# Mutating a minibinder against a VapC ribonuclease

The starting design was an 84-residue helical minibinder set against a VapC toxin family PIN domain ribonuclease from Burkholderiales. All structures and binding effects described here came from computation rather than experiment.

Target sequence: MVADSGPLLALFNSADHWHLRVLGWLQANAQATLLTTWPVLTEVCALLTRRVGNAAALDFLRWGQRGGFTLDAPTPQALPDALAQVLQISERFHDLPFDLADASVAQAAARLGLRHGWALRHVLRDGWLS

Starting binder sequence: PKLSQGLLILYIELTAHFYNLPDEEDSDYLRFLTDQMMDALEATDDPEEQARIVEEYFGKMKERKKDPKIEELEKAFLKVIRSQ

Predicted complex (target, then binder):
Amino acid sequence: MVADSGPLLALFNSADHWHLRVLGWLQANAQATLLTTWPVLTEVCALLTRRVGNAAALDFLRWGQRGGFTLDAPTPQALPDALAQVLQISERFHDLPFDLADASVAQAAARLGLRHGWALRHVLRDGWLS
Amino acid sequence: PKLSQGLLILYIELTAHFYNLPDEEDSDYLRFLTDQMMDALEATDDPEEQARIVEEYFGKMKERKKDPKIEELEKAFLKVIRSQ
Repeated sequence: MVADSGPLLALFNSADHWHLRVLGWLQANAQATLLTTWPVLTEVCALLTRRVGNAAALDFLRWGQRGGFTLDAPTPQALPDALAQVLQISERFHDLPFDLADASVAQAAARLGLRHGWALRHVLRDGWLS
Repeated sequence: PKLSQGLLILYIELTAHFYNLPDEEDSDYLRFLTDQMMDALEATDDPEEQARIVEEYFGKMKERKKDPKIEELEKAFLKVIRSQ
């Protein structure tokens, strides 16, 4: 399952409106493997630092280091193709504000054949890419 | 050895609780103890050793601060460990 920035932010900020719902979903789906991307990590860390504090961003990274999520990162050889796919996704949806984190999640999901993403808009629904 | 997803979820709940403590020194110390406990839990896959580690570190947390949430989360950690 590919994790979007929204659920990850809600997990590490107990003041977030979605905190308990996202935590409850994760408890009910403890067998799910969460995959995320470097752009998502950058966005989550930046927003946790601003909204909660430096320590929350570091605890998010420690959670990942301990196995909370796995990280999709292109090898140097795959990087040109990954960038091209991000551009293609972003240009295809040019009516929406550009969001590199969203584009990186969509690129990872498409490349790996993953049909389900974990986003706040999908916490109450099944399929993310449907 | 990797920690179970059950323990990783409880780690989030514990650290999020400690962020909300009004005393910054308590928050820092309790979060430090939490991280040390998680490192120790990761170093072994023996459930009996993991239970002893939880009891040791939660013992230190309870000495620092009387907090019903600390008691609740200790029970939750032990429950996950004993169900593995």

The binder's first helix lay across a largely nonpolar surface. Its Leu8, Tyr11 and Ile12 gathered around target Trp63, with Ile12 also reaching Leu11 and Phe12. Binder Ile9 and Glu13 leaned against the target helix bearing Leu23, Leu26 and Gln27, while binder Tyr19 rested on Val52 and Ala55. The second helix faced a charged patch, where binder Arg31, Asp35 and Asp39 met target Asp59, Arg62 and Arg66.

Each variant was built from the current lead, the best design up to that point, and compared with it.

## K79A

In the model, K79A moved binding essentially nowhere. Binder position 79 lay in the fourth helix, and neither lysine nor alanine made lasting contact with the target, which probably explains the indifference. The starting design remained the current lead.

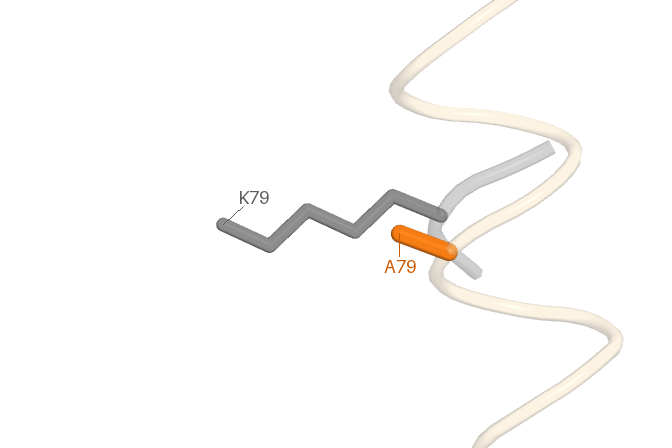
K79A has no target residue near enough to draw; in the close-ups, old side chains are gray, new ones orange and target residues blue. Only one of the repeated predictions is pictured each time, with dashes for its possible hydrogen bonds; the text goes by what most predictions agree on, which may be fewer bonds.

## D35N and E55R

Relative to the current lead, D35N with E55R made the predicted interaction much stronger. Binder Asp35, in the second helix, had formed salt bridges with target Arg62 and Arg66 but sat close to the like charge of Asp59. Neutral Asn35 hydrogen-bonded to both Asp59 and Arg66. Binder Tyr11 also gained hydrogen bonds to Arg66 and the Asp59 backbone, while binder Arg31 lost its salt bridge to Asp59.

An amide can donate and accept hydrogen bonds, so it plausibly suited this mixed-charge patch better than a carboxylate. Position 55, in the binder's third helix, had no persistent target contact before or after, but the mutations were not tested separately and neither could take sole credit. Both were carried forward.

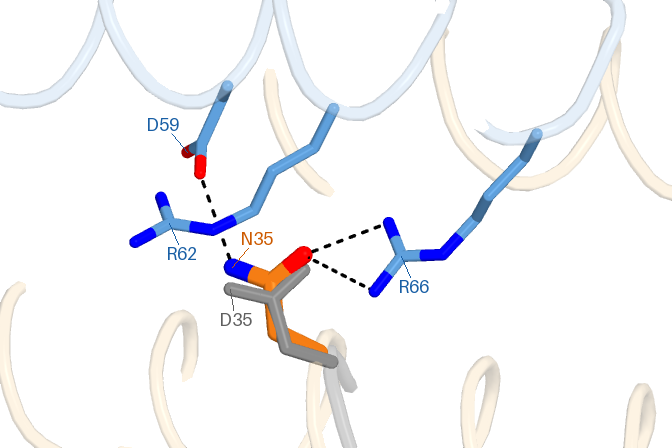
D35N is shown with target Asp59, Arg62 and Arg66.

## I9L and E13A

If I9L and E13A were made together, binding would be expected to suffer badly. In the first helix, Leu9 kept isoleucine's contacts with target Leu26 and Gln27 but exchanged Ala30 for Leu23. Ala13 only grazed Leu23, against which the glutamate had rested. The altered fit along this target helix may have been responsible, although such modest changes did not readily explain so large a loss. The pair was dropped.

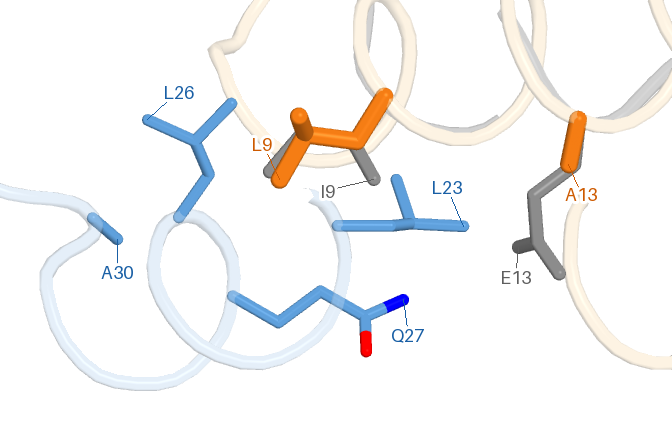
I9L and E13A are shown with target Leu23, Leu26, Gln27 and Ala30.

## Y11D

The Y11D variant was a weaker predicted binder than the current lead. Binder Tyr11 had lain against target Trp63 and hydrogen-bonded to Arg66 and the Asp59 backbone. Aspartate replaced all this with a salt bridge to Arg66. Despite some new contacts elsewhere, the charge pair apparently could not make up for a ring that fitted against Trp63. Tyrosine was retained.

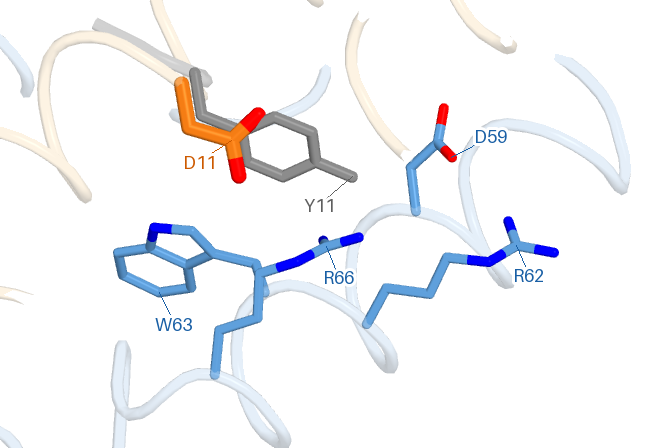
Y11D is shown with target Asp59, Arg62, Trp63 and Arg66.

## A16N

A16N pushed predicted binding upward. Binder Ala16, in the first helix, had offered only a backbone hydrogen bond to target Ser14. Asn16 instead hydrogen-bonded to the backbone of target Leu11 and nestled against Phe12. Binder Tyr11 gained a hydrogen bond to Asp59, while Tyr19 lost its bonds to the backbone of Ala55 and Ala56. A short amide probably helped by reaching a backbone group that a methyl could not satisfy. This variant became the current lead.

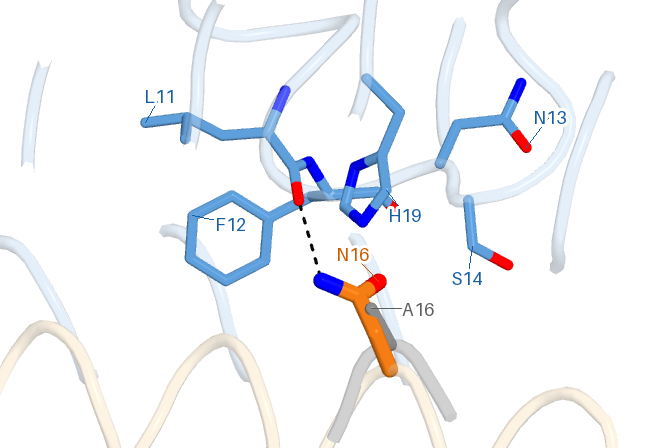
A16N is shown with target Leu11, Phe12, Asn13, Ser14 and His19.

## I9V and Y19F

Compared with the current lead, I9V with Y19F weakened the modelled interaction. Binder Val9 still touched target Leu26 and Gln27, and Phe19 still touched Val52 and Ala55. One mutation removed a little nonpolar bulk and the other a hydroxyl, but the largely unchanged contacts did not reveal which mattered. Neither was kept.

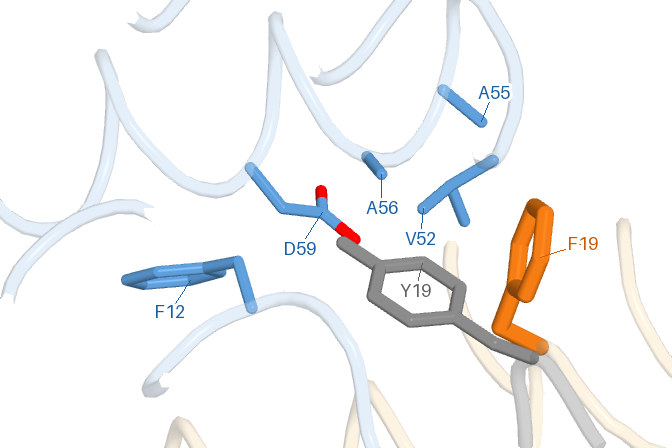
Y19F is shown with target Phe12, Val52, Ala55, Ala56 and Asp59.

## E13F

With E13F in place, binding would probably be severely compromised, according to the model. Binder Glu13 had rested on target Leu23 and hydrogen-bonded to Gln27. Phenylalanine contacted both residues without the hydrogen bond. A rigid, bulky ring may have been awkward at this partly polar site, though the contacts alone did not account for the size of the drop. Glutamate stayed.

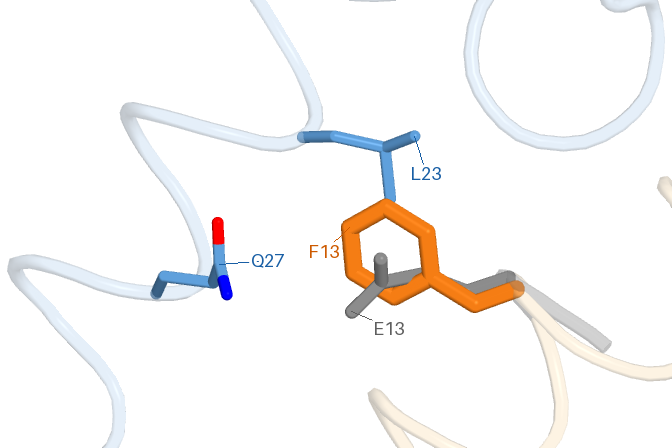
E13F is shown with target Leu23 and Gln27.

## L8K

As a variant of the current lead, L8K was computed to bind more weakly. Binder Leu8 had fitted against target Trp63, Arg66 and Gly67. Lysine touched only Gly67, hydrogen-bonding to its backbone, and binder Tyr11 lost its bond to Arg66. The likely cost was giving up nonpolar cover on Trp63 while bringing a positive charge near an arginine. Leucine was retained.

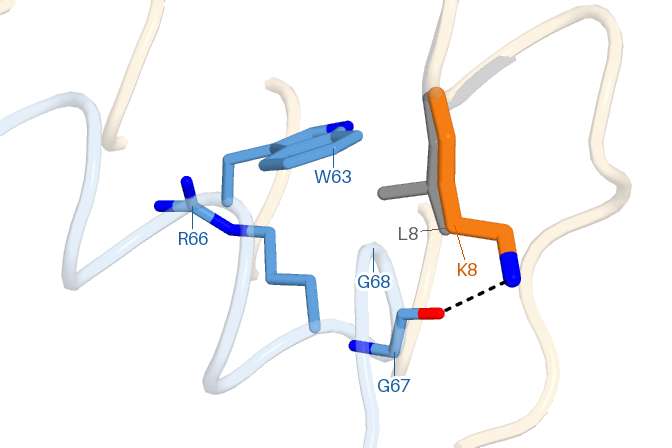
L8K is shown with target Trp63, Arg66, Gly67 and Gly68.

## Y19R

Y19R raised predicted binding. Binder Tyr19, in the first helix, had made nonpolar contact with target Val52 and Ala55. Arginine ran along Ala55 and Ala56, formed a salt bridge with Asp59 and hydrogen-bonded to the backbone of Phe12.

Its long stem could thus cover small nonpolar residues while its charged tip found polar partners. That combination seemed to outweigh the loss of binder Tyr11's hydrogen bonds to Asp59 and Arg66. The mutation joined the current lead.

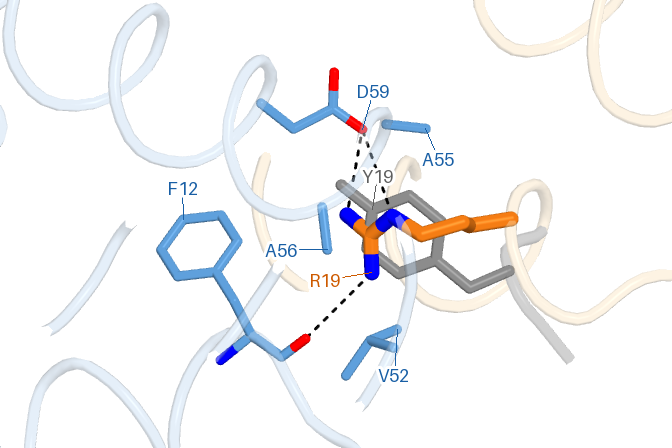
Y19R is shown with target Phe12, Val52, Ala55, Ala56 and Asp59.

## I9M and E13Y

Together, I9M and E13Y made the predicted interaction weaker than that of the current lead. Binder Met9 added target Leu23 to the existing contacts with Leu26 and Gln27. Tyr13 stayed against Leu23 but lacked glutamate's hydrogen bond to Gln27. The result agreed with E13F in suggesting that position 13 disfavored aromatic rings, although methionine may have contributed. Both mutations were discarded.

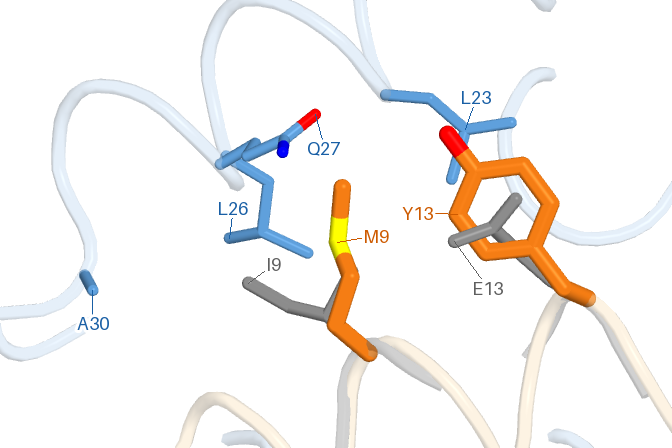
I9M and E13Y are shown with target Leu23, Leu26, Gln27 and Ala30.

## Y11W

If Y11W were introduced, binding would be expected to decline. Binder Tyr11 now contacted only target Trp63, whereas tryptophan spread across Asp59, Arg62, Trp63 and Arg66. Its neighbors shifted, however: binder Gln5 and Leu8 lost their hold on Gly67, with Gln5 moving to Leu26 and Trp63, and binder Arg31 left Ala55. The larger ring may have gained its own contacts by unsettling the surrounding fit. It was not adopted.

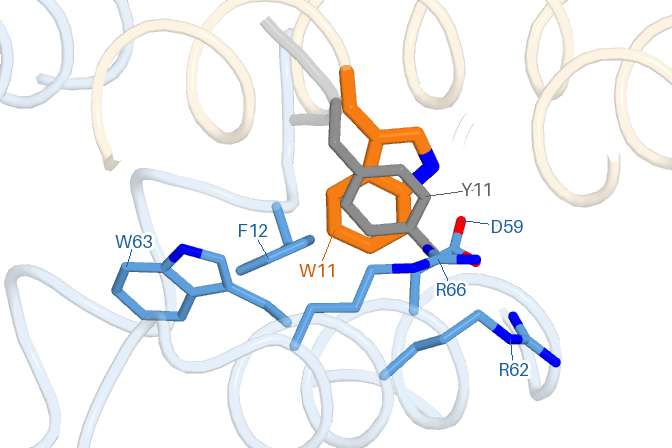
Y11W is shown with target Phe12, Asp59, Arg62, Trp63 and Arg66.

## R31L

The R31L variant was a poorer predicted binder than the current lead. Binder Arg31, in the second helix, had by now regained its salt bridge with target Asp59 and lay against Ala55, albeit near the like charge of Arg62. Leucine only brushed Ala55 and Asp59, and binder Thr15 lost its hydrogen bond to Asp59. Arginine's reach and charge pairing were apparently worth more than relief from the repulsion, and it stayed.

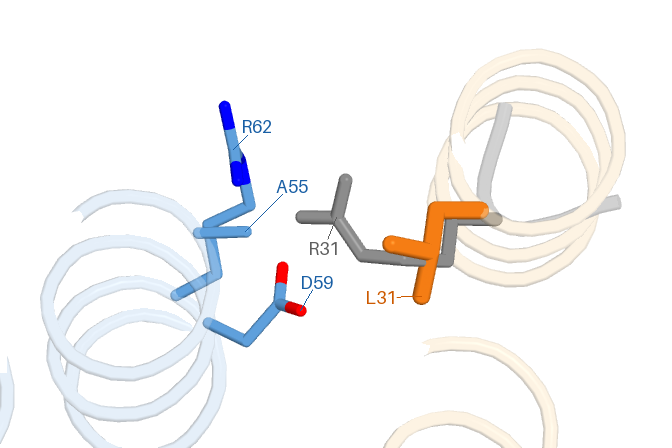
R31L is shown with target Ala55, Asp59 and Arg62.

## E13P

E13P left predicted binding about where it was. Binder Pro13 made only glancing contact with target Leu23 and lost glutamate's hydrogen bond to Gln27. This tolerance was unexpected, because proline often disrupts helices. It suggested that the hydrogen bond was dispensable and that the aromatic variants had suffered for another reason, perhaps bulk. The current lead was unchanged.

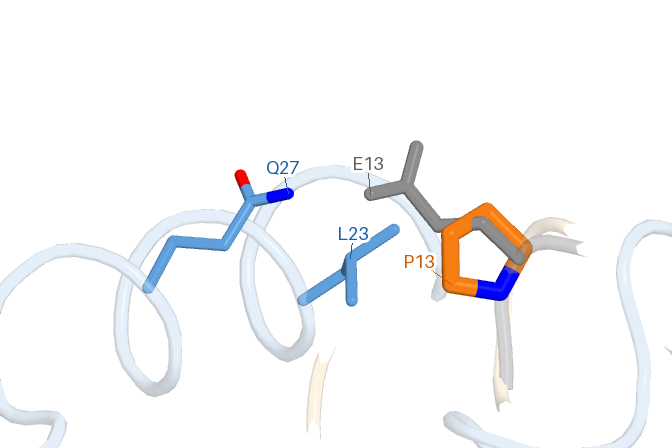
E13P is shown with target Leu23 and Gln27.

## Q5N and Y11K

Relative to the current lead, Q5N with Y11K made the modelled interaction far weaker. Near the start of the first helix, the shorter Asn5 stayed against target Ala30 but moved its hydrogen bond from the backbone of Gly67 to that of Ala30. Lys11 abandoned Trp63 and placed a positive charge beside Arg66, and binder Thr15 lost contact with Asp59. Lost ring contact and charge repulsion offered a plausible explanation, but the share due to Q5N was unknown. The pair was set aside.

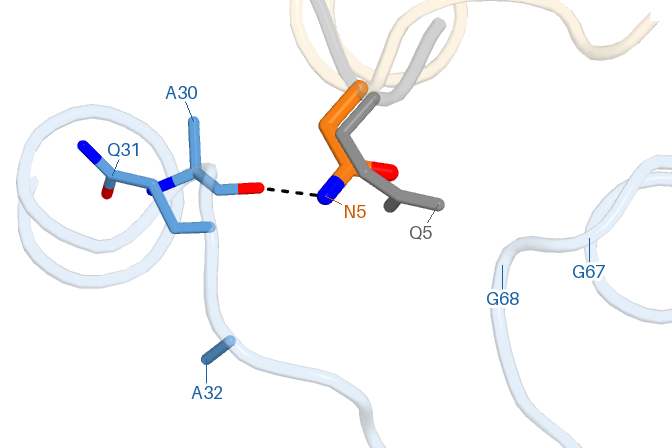
Q5N is shown with target Ala30, Gln31, Ala32, Gly67 and Gly68.

## I12Y

Were I12Y made, predicted binding would be greatly impaired. Binder Ile12 had sat among target Leu11, Phe12 and Trp63. Tyrosine kept Leu11 and Phe12, reached His19 and Leu23, and hydrogen-bonded to His19 and the Leu11 backbone, but it left Trp63. Binder Leu8 also lost Trp63, and Gln5 and Glu13 lost their contacts with Gly67 and Leu23, respectively. The ring was probably too large for this nonpolar site and displaced the helix. Isoleucine was retained.

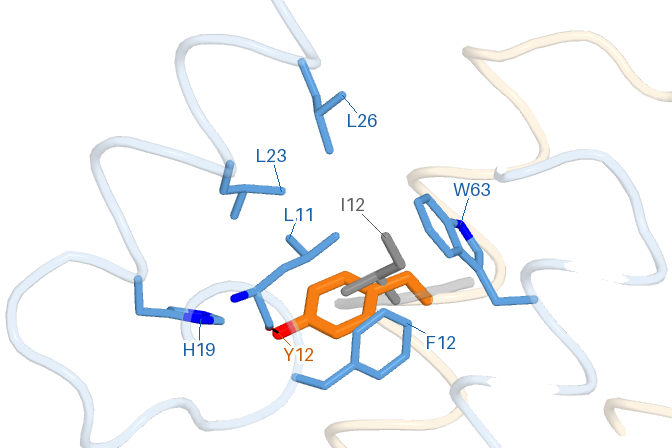
I12Y is shown with target Leu11, Phe12, His19, Leu23, Leu26 and Trp63.

## E42Q

The E42Q variant was predicted to bind about as well as the current lead. Binder Glu42, in the second helix, had only skimmed target Arg66, and glutamine settled more fully against it. This peripheral contact seemed to count for little, and the mutation was not carried forward.

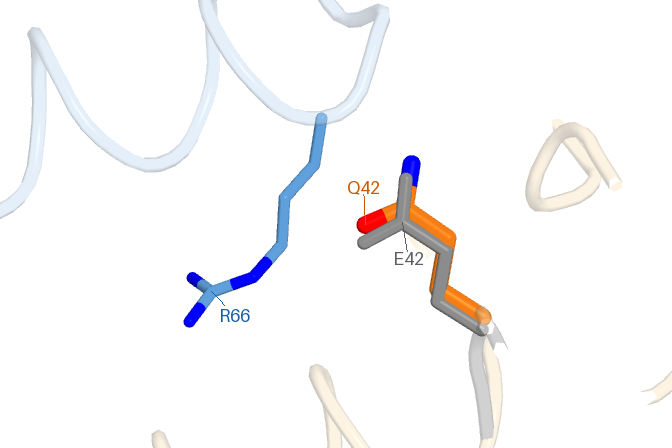
E42Q is shown with target Arg66.

## The resulting design

The best design combined D35N, E55R, A16N and Y19R. Its predicted binding was far better than that of the starting design, and its interface was modelled with confidence.

Final binder sequence: PKLSQGLLILYIELTNHFRNLPDEEDSDYLRFLTNQMMDALEATDDPEEQARIVREYFGKMKERKKDPKIEELEKAFLKVIRSQ

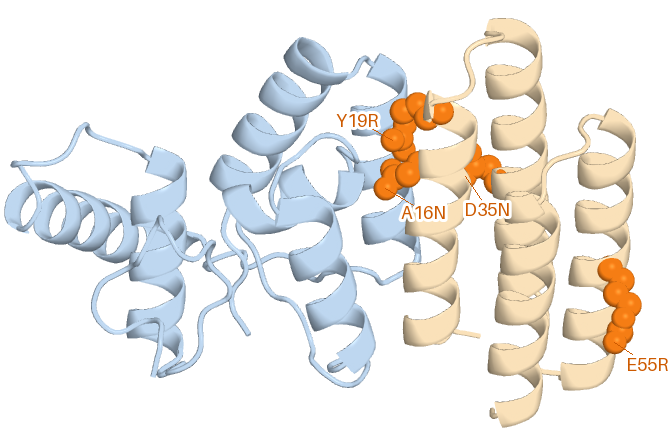
The whole final complex is shown with the target pale blue, the binder pale orange and side chains that differ from the start as orange spheres.

## What this target wants from a binder

The predictions favored a closely fitted nonpolar center, with binder Leu8, Tyr11 and Ile12 around target Trp63. Charged replacements at positions 8 and 11 and larger rings at 11 and 12 fared worse, even when they added contacts. Isoleucine remained the safest choice at binder position 9, though its alternatives were tested only in pairs. Position 13 accepted glutamate or proline, but aromatic rings were disfavored.

Around that center, the predictions favored polar side chains with well-placed partners: asparagine at binder position 16 for the target's Leu11 backbone, and arginines at 19 and 31 for target Asp59. Neutral asparagine at 35, tested only alongside E55R, appeared to suit the mixed charges of Asp59 and Arg66 better than aspartate. The mutations at peripheral position 42 and distant position 79 offered no predicted gain.